Mutating an antibody Fv against a putative CoA-binding protein

Target, a putative CoA-binding protein from Actinomycetota: MDIAQIVRDTKTIAVVGASANPARPSNEVYRYLRATGDYTLYPVNPTITELDGDQAYASLADLPVVPDLVDVFRRTEELPGVLAEVLALPTRPKTLWLQEGLIDEAVAAEARAAGMSVVMDRCLKVEHARLR

Starting Fv: VH: QVQLQQSDAELVKPGASVKISCKASGYTFTNYDIHWVKQKPEQGLEWIGYIRTRRGDTKYNEKFKGKATLTADKSSSTAYMQLNSLTSEDSAVYFCKMTGKRYWGQGTTLTVSS VL: DIVMTQSQKFMSTSLGNRVSVTCKASQNIYFMVAWFQQKPGQSPKTLIYSASRRNSGVPDRFTGSGSGTDFTLTINNVQSEDLAEYFCQQSQDVPKTFGGGTKLEIK

Here is the predicted structure of the unmutated complex.
């Protein structure tokens, strides 16, 4: 599935590494995506209780749904752990999205083998804006 | 249609315990945290803590550790707050509220009197 | 703990006027503030969250503004049903903390 199709078809997004700090890329992207009205957002960060009016969750396991897309703002060394959380969900998300600077071919190969689309080293805000 | 229905007012003696209930309806109980807030007459609001209704994990304001215990029963969609070793300082109105949808319960008045 | 200060405990106004209720945080809380209305004998009602976002069903004459440490709730065209106490709350850090409240009286 190409990026344009992913952006158009996605309805629910978990933002792993969501932050209230506006200097963080995750905050900028979170607020952008929320402003579009296109998505239901689930902030995932164990240190906050809510973000921009949305309830925050400590982990992917805490989510009330399996999200269509998992948008990741974690350090590269943490990506295998994030994938393990994703693969432990009752069903598979459609897309694993690794934000700018995040490249891990082993994680990507494993996610694809589990039937997911994988985007690496791309900003979801930038790609959404190109299509709208 | 979202409702948080709290248990009735309580009059109790010092040293006793009380358990206040907060029954949720109109939404999926396990999707949202339940927060608890204390309001004394002519005083502000104090945040007590929350419970994550899906897993039962809690977070407390340090001032209420040992005083308050938060639990949830998923099968009845009900959150509970137990207050122990009651004193006159515990006399207040207690509110539950849900995160996300921002609804408040109607409040439960607790009077601790000898 | 983050202290939220509402410097005016009481405010009095006339119907149709504009009033502003202020709230100051003891440290940077970005946009992590909510405003509540509590009418006499009732539970609080959320008016504003994330500093400026109006909760569902809240009239557009209620607006929130500010960021960082200084926040304002503005009520335009004050009406008789606006007789209430108004509280701010920060949700940046645990414990979540409230301002002391501002009672609005209408002449």
């Amino acid at each position: 599935m190409d990026i344009a199709q992913i952006v158009r078809d996605t309805k629910t997004i978990a933002v792993v590494g969501a932050s209230a700090n506006p200097a963080r890329p995750s905050n900028e992207v979170y607020r952008y995506l929320r402003a579009t009205g296109d998505y239901t957002l689930y902030p995932v960060n164990p240190t906050i209780t809510e973000l921009d009016g949305d309830q925050a969750y400590a982990s992917l396991a805490d989510l009330p749904v399996v999200p269509d897309l998992v948008d990741v703002f974690r350090r590269t060394e943490e990506l295998p752990g994030v994938l393990a959380e994703v693969l432990a969900l009752p069903t598979r998300p459609k897309t694993l999205w690794l934000q700018e600077g995040l490249i891990d071919e082993a994680v990507a190969a494993e996610a694809r083998a589990a039937g997911m689309s994988v985007v690496m080293d791309r900003c979801l805000k930038v790609e959404h804006a190109r299509l709208r | 249609q979202v409702q948080l229905q709290q248990s009735d007012a309580e009059l109790v003696k010092p040293g006793a315990s009380v358990k206040i209930s907060c029954k949720a309806s109109g939404y999926t109980f396990t999707n949202y945290d339940i927060h608890w807030v204390k309001q004394k007459p002519e005083q502000g609001l104090e945040w007590i803590g929350y419970i994550r209704t899906r897993r039962g994990d809690t977070k407390y304001n340090e001032k209420f550790k040992g005083k308050a215990t938060l639990t949830a029963d998923k099968s009845s969609s009900t959150a509970y707050m137990q207050l122990n070793s009651l004193t006159s300082e515990d006399s207040a109105v207690y509110f539950c509220k849900m995160t996300g949808k921002r609804y408040w319960g109607q409040g439960t008045t607790l009077t601790v009197s000898s | 703990d983050i202290v939220m200060t509402q410097s005016q405990k009481f405010m009095s106004t006339s119907l149709g006027n504009r009033v502003s209720v202020t709230c100051k945080a003891s440290q940077n809380i970005y946009f992590m503030v909510a405003w509540f209305q509590q009418k006499p004998g009732q539970s609080p009602k959320t008016l504003i969250y994330s500093a400026s976002r109006r909760n569902s069903g809240v009239p557009d004459r209620f607006t929130g503004s500010g960021s960082g440490t200084d926040f304002t709730l503005t009520i335009n065209n004050v009406q008789s049903e606006d007789l209430a106490e108004y509280f701010c709350q920060q949700s940046q850090d645990v414990p979540k903390t409230f301002g002391g409240g501002t009672k609005l009286e209408i002449k």

The site consists mostly of target loops. VH faces Thr49 and the stretch from Gly53 to Pro64, while VL faces Ala20 to Pro22 and the acidic Glu50 and Asp52, with the helical Arg31 and Arg34 nearby. Binder residues are labelled VH or VL, and unlabelled residues belong to the target. Numbering is sequential along each chain. All structures and binding outcomes here are computed predictions, not measurements.

1. The first variant combines VH R102Y with VL Y30M/Q92M. VH Arg102 hydrogen-bonds to the Gly53 backbone, VL Tyr30 lies against Ala20, Asn21 and Pro22, and VL Gln92 grazes Ala20. The predicted outcome, compared with the starting Fv, is a loss. The variant cannot be placed reliably, and losing the VL ring's packing is one possible cause. The starting Fv remains the working design.

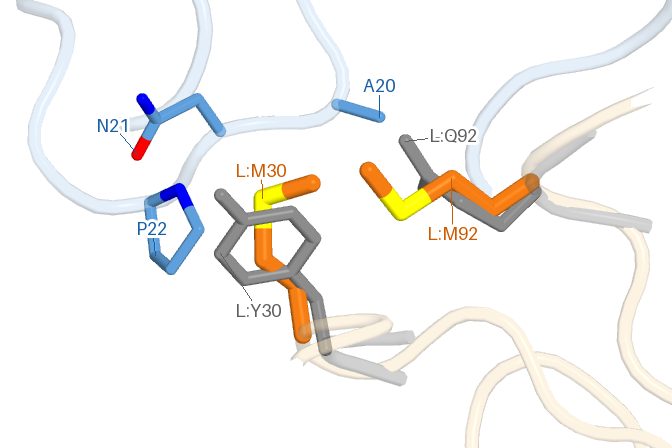
VL Y30M/Q92M beside Ala20, Asn21 and Pro22, with old side chains gray, new ones orange and target residues blue. Only one of the repeated predictions is pictured each time, with dashes for its possible hydrogen bonds; the text goes by what most predictions agree on, which may be fewer bonds.

2. VL Y49L replaces a framework tyrosine that rests on Asp52 and Gly53. In this variant, the binder's modelled hold on the target is weaker. No dependable binding geometry emerges, suggesting that branched leucine cannot stand in for a flat ring against this loop. The tyrosine stays.

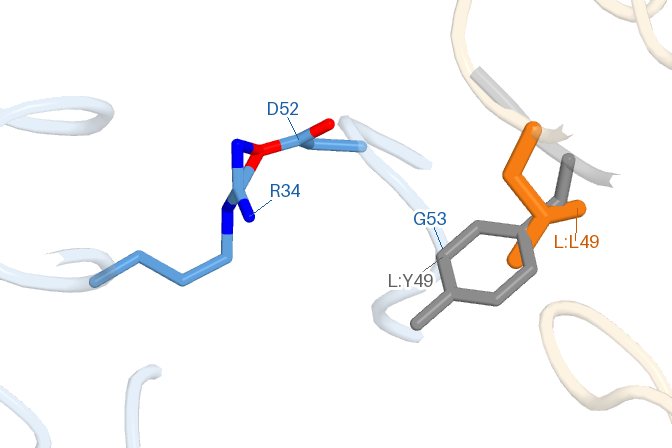
VL Y49L with Arg34, Asp52 and Gly53.

3. VH D33S with VL Y49R changes the same tyrosine and an aspartate that hydrogen-bonds to Gln55 through backbone and side chain. Taken together, the mutations are predicted to disfavor binding strongly, and both are dropped. The complex is uncertain, but serine may fall short of Gln55, and the VL ring is again missing.

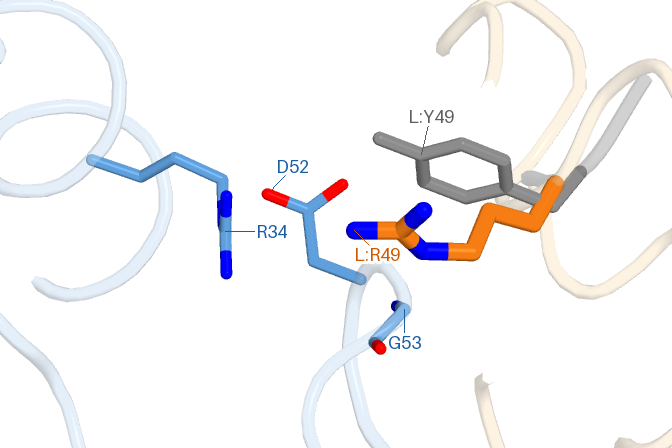
VL Y49R with Arg34, Asp52 and Gly53.

4. Next comes VH R54K with VL D93G. VH Arg54 hydrogen-bonds to the Asp62 backbone and touches Asp62 and Pro64, while VL Asp93 has no stable contact. Bearing these mutations, the binder is expected to bind more strongly, and it becomes the working design. VH Lys54 bonds to the Ala61 backbone and still touches Asp62, although VL contacts with Glu50 loosen. Lysine may suit the carbonyls at this helix end, or removing an acid may help near an acidic site.

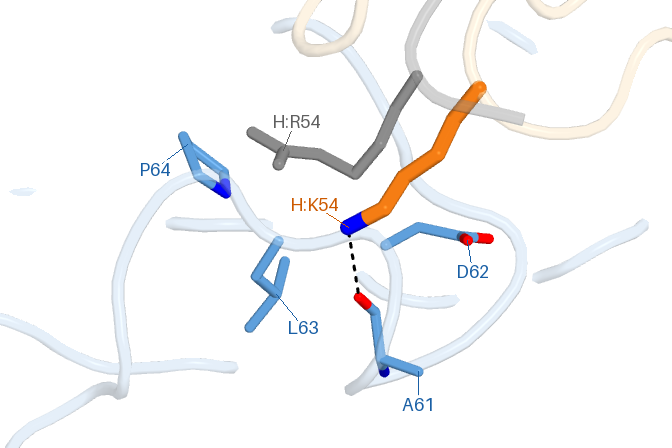
VH R54K with Ala61, Asp62, Leu63 and Pro64.

5. VL S91N/K96N alters a serine that brushes Glu50 and a lysine that hydrogen-bonds to Thr49. The model suggests that the pair leaves affinity lower than before, so it is not kept. VL Asn91 lies against Glu50, but VL Asn96 scarcely reaches Thr49. Losing the lysine's bond and charge plausibly outweighs the hydrogen bonds gained in VH.

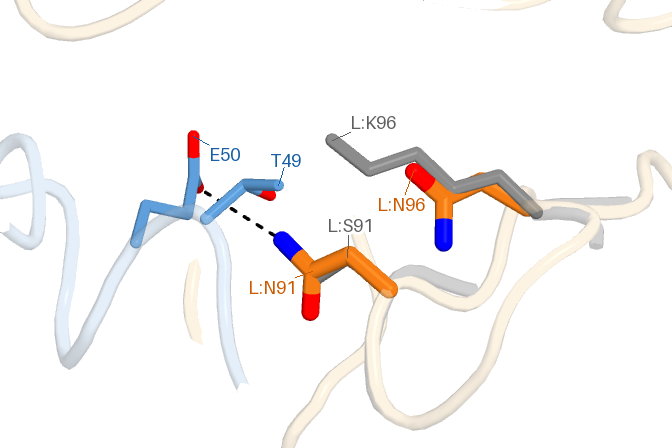
VL S91N/K96N with Thr49 and Glu50.

6. VH Y32W/R102Y with VL F31L changes residues that contact Gln55, the Gly53 backbone and Arg31, respectively. It would seem that predicted affinity stays where it was, and the working design stands. VH Trp32 still meets Gln55, VH Tyr102 hydrogen-bonds to Glu50, and VL Leu31 leaves Arg31 and skims Pro22. Gains and losses may cancel.

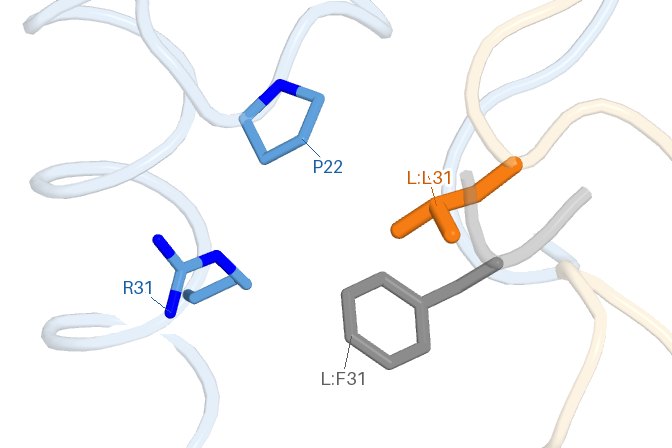
VL F31L with Pro22 and Arg31.

7. VH R55L comes with VL S50Y. VH Arg55 forms a salt bridge with Asp62 and a hydrogen bond to Ser59, and VL Ser50 hydrogen-bonds to Asp52. Against the working design, the computed outcome is a large loss, and neither is retained. No trustworthy placement results. Leucine cannot pair with a carboxylate, and tyrosine may be too bulky beside Asp52.

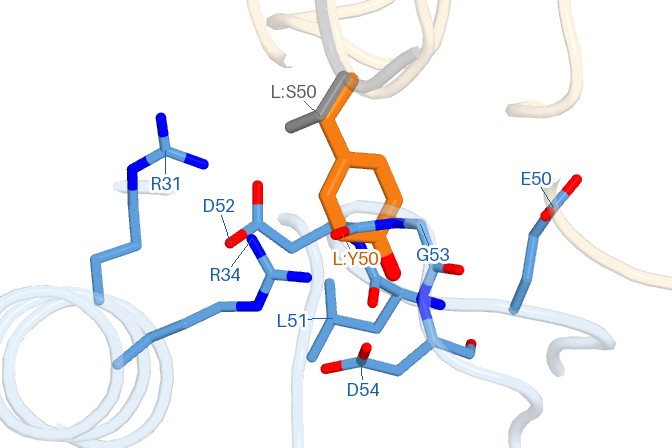
VL S50Y, overlaid on the working design's pose, with Arg31, Arg34 and Glu50 through Asp54.

8. VH N31K accompanies VL F31W/S91G. VH Asn31 touches Pro64 and bonds through its backbone to Tyr57, VL Phe31 leans on Arg31, and VL Ser91 brushes Glu50. In this variant, the predicted hold is much weaker, and the set is discarded. Its contacts are unresolved, so crowding by the larger side chains is only a guess.

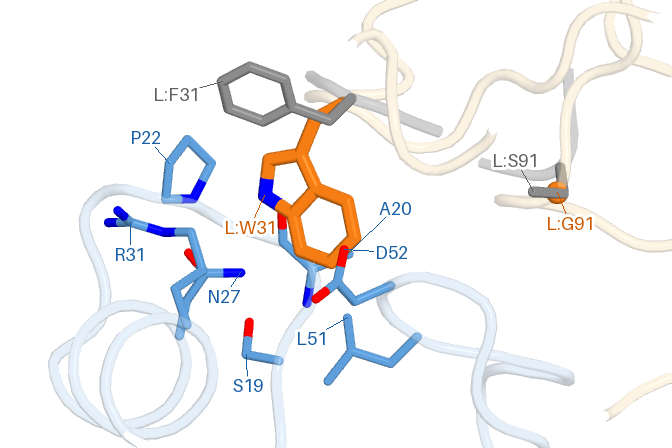
VL F31W/S91G amid target residues including Ala20, Pro22, Arg31 and Asp52.

9. VH Y32K/R55S/R102I replaces the ring on Gln55, the arginine on Ser59 and Asp62, and the arginine on Gly53. As a group, these appear to disfavor binding in the model and are not kept. The binder's position is uncertain. As in variant 7, removing the Asp62 salt bridge is a plausible contributor.

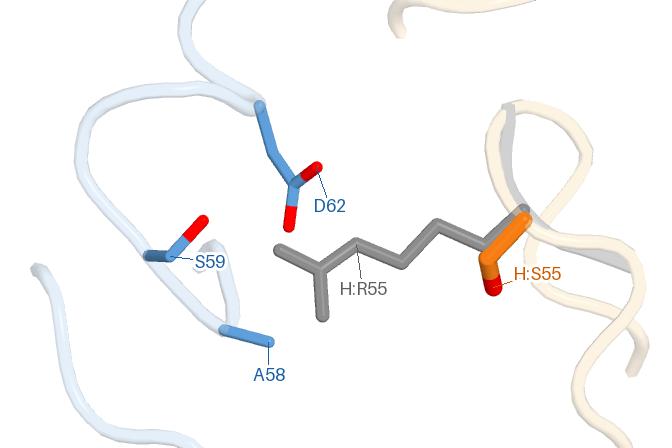
VH R55S, overlaid on the working design's pose, with Ala58, Ser59 and Asp62.

10. VH G100L adds a side chain where glycine lightly touches Gly53 and Gln55. Bearing this mutation, the binder is predicted to bind far less strongly, so glycine stays. No reliable complex is found. There is probably no room for leucine, or CDR-H3 may need a backbone shape that favors glycine.

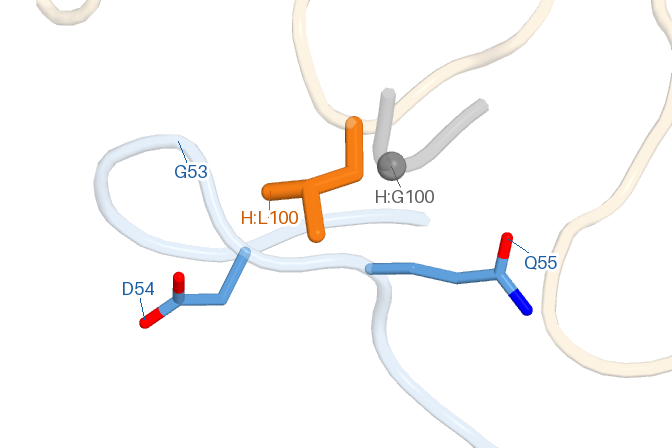
VH G100L with Gly53, Asp54 and Gln55.

11. VH R102G with VL F31T removes the arginine bonded to Gly53 and the ring against Arg31. The model suggests that affinity is higher than before, and both enter the working design. Neither new residue holds a steady contact, but VH Lys54 bonds to the Leu63 backbone and the VH Gly100 backbone bonds to Glu50. Smaller side chains may let the loops settle better.

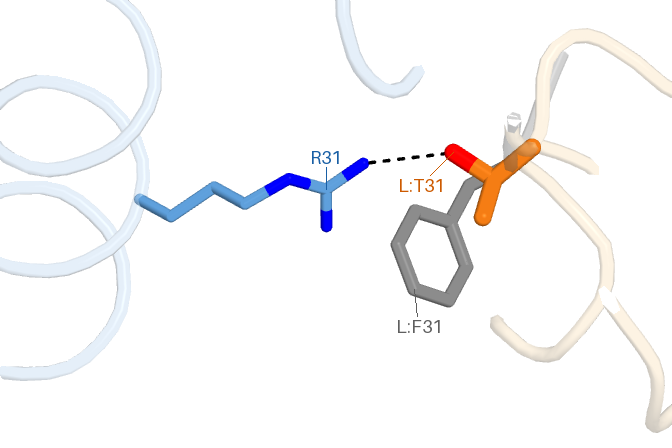
VL F31T with Arg31.

12. VL M32S/S91T/V94L changes a methionine lying on Ala20 and Glu50, a serine now hydrogen-bonded to Glu50, and a valine without stable contact. It would seem that computed affinity rises, and the set is carried forward. VL Ser32 only grazes Ala20, VL Thr91 rests against Glu50, and VL Leu94 finds no lasting partner. The bond from VH Gly100 to Glu50 and the salt bridge from VL Arg53 to Asp52 disappear, so the contacts do not explain the gain.

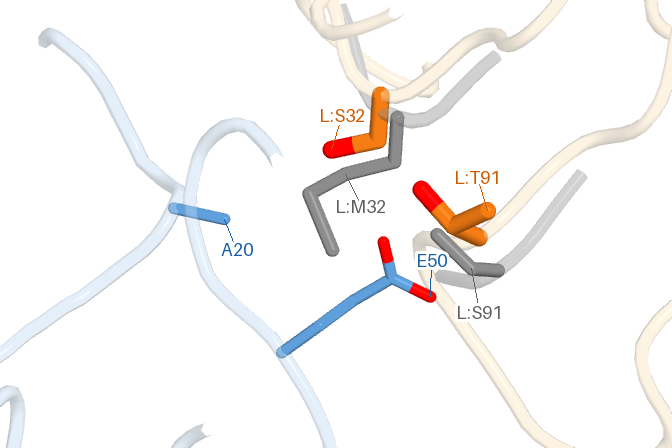
VL M32S/S91T with Ala20 and Glu50.

13. VL Y30V/T91R replaces the ring on Asn21 and Pro22 and the threonine against Glu50. The predicted outcome, relative to the working design, is a loss, and the pair is dropped. VL Arg91 gains a salt bridge with Glu50, while VL Val30 reaches only Pro22. The new charge pair may not repay the lost ring packing or the cost of fitting arginine here.

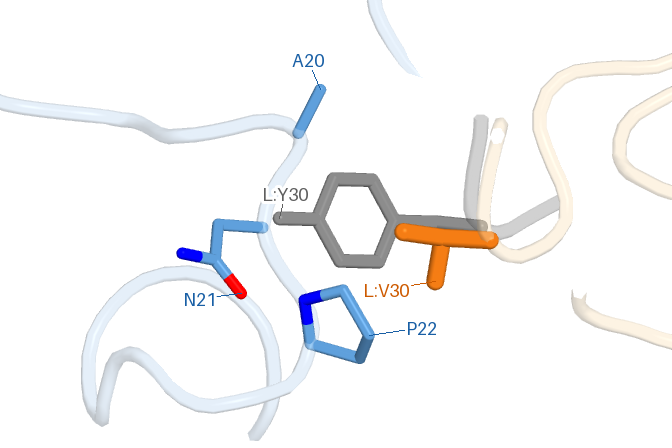
VL Y30V with Ala20, Asn21 and Pro22.

14. VH T58A trims a CDR-H2 residue with no persistent target contact. In this variant, the modelled hold is essentially unchanged, and threonine stays. Alanine makes no steady contact either, and shifts elsewhere seem to balance.

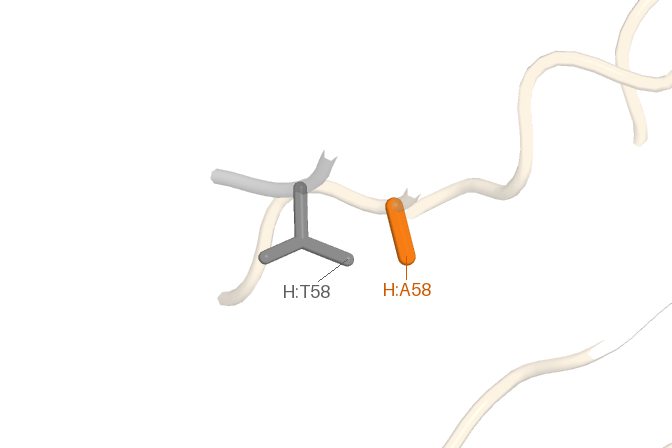
VH T58A, with no target residue near enough to draw.

15. VL P95T replaces a CDR-L3 proline that has no steady target contact. Taken on its own, it is predicted to favor binding strongly, and it is kept. VL Thr95 also stays off the target, but the VL Gly93 backbone now bonds to the Thr49 backbone, VL Leu94 meets Thr47, and VL Tyr30 hydrogen-bonds to Asn21. VL Lys96 loses a salt bridge with Glu50. Releasing proline's constraint probably lets the loop reshape against the target.

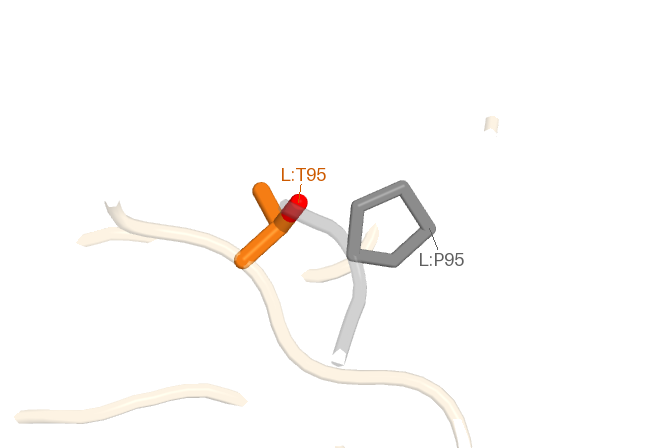
VL P95T, with no target residue near enough to draw.

The best design is variant 15, carrying VH R54K/R102G and VL F31T/M32S/S91T/D93G/V94L/P95T. It is predicted to bind far better than the starting Fv, with a confidently modelled interface.

Final Fv: VH: QVQLQQSDAELVKPGASVKISCKASGYTFTNYDIHWVKQKPEQGLEWIGYIRTKRGDTKYNEKFKGKATLTADKSSSTAYMQLNSLTSEDSAVYFCKMTGKGYWGQGTTLTVSS VL: DIVMTQSQKFMSTSLGNRVSVTCKASQNIYTSVAWFQQKPGQSPKTLIYSASRRNSGVPDRFTGSGSGTDFTLTINNVQSEDLAEYFCQQTQGLTKTFGGGTKLEIK

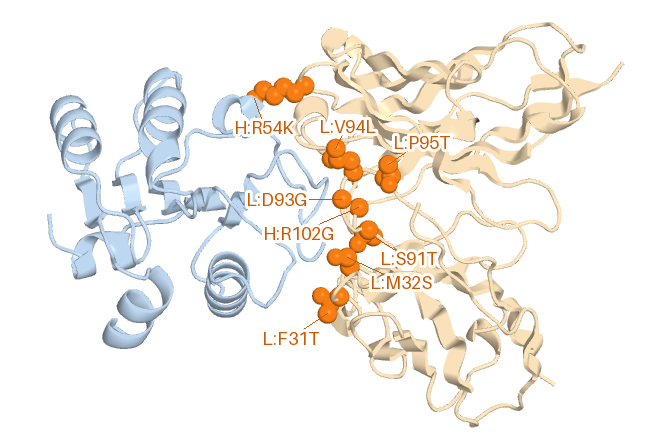
The final complex, with the target pale blue, the binder pale orange and side chains that differ from the start as orange spheres.

In VH, the predictions favor positive side chains around Asp62: VH Lys54 for the backbone from Ala61 to Leu63, and VH Arg55 for the carboxylate. Gln55 takes aromatic packing from VH Tyr32 and hydrogen bonds from VH Asp33, while VH Asn31 meets Tyr57 and Pro64.

In VL, they favor rings at VL Tyr30, against Asn21 and Pro22, and VL Tyr49, against Asp52 and Gly53. Small hydroxyl side chains at VL 31, 50 and 91 suit the charged patch of Arg31, Asp52 and Glu50. A CDR-L3 without proline at VL 95 lays VL Gly93, Leu94 and Lys96 along Thr47 to Thr49.

The clearest changes to avoid are bulk at VH Gly100 and loss of the VL Tyr49 ring. Replacing VH Arg55, VL Tyr30, VL Ser50 or VL Lys96 also accompanies weaker predicted binding, though only in combinations that leave the individual effects unsettled.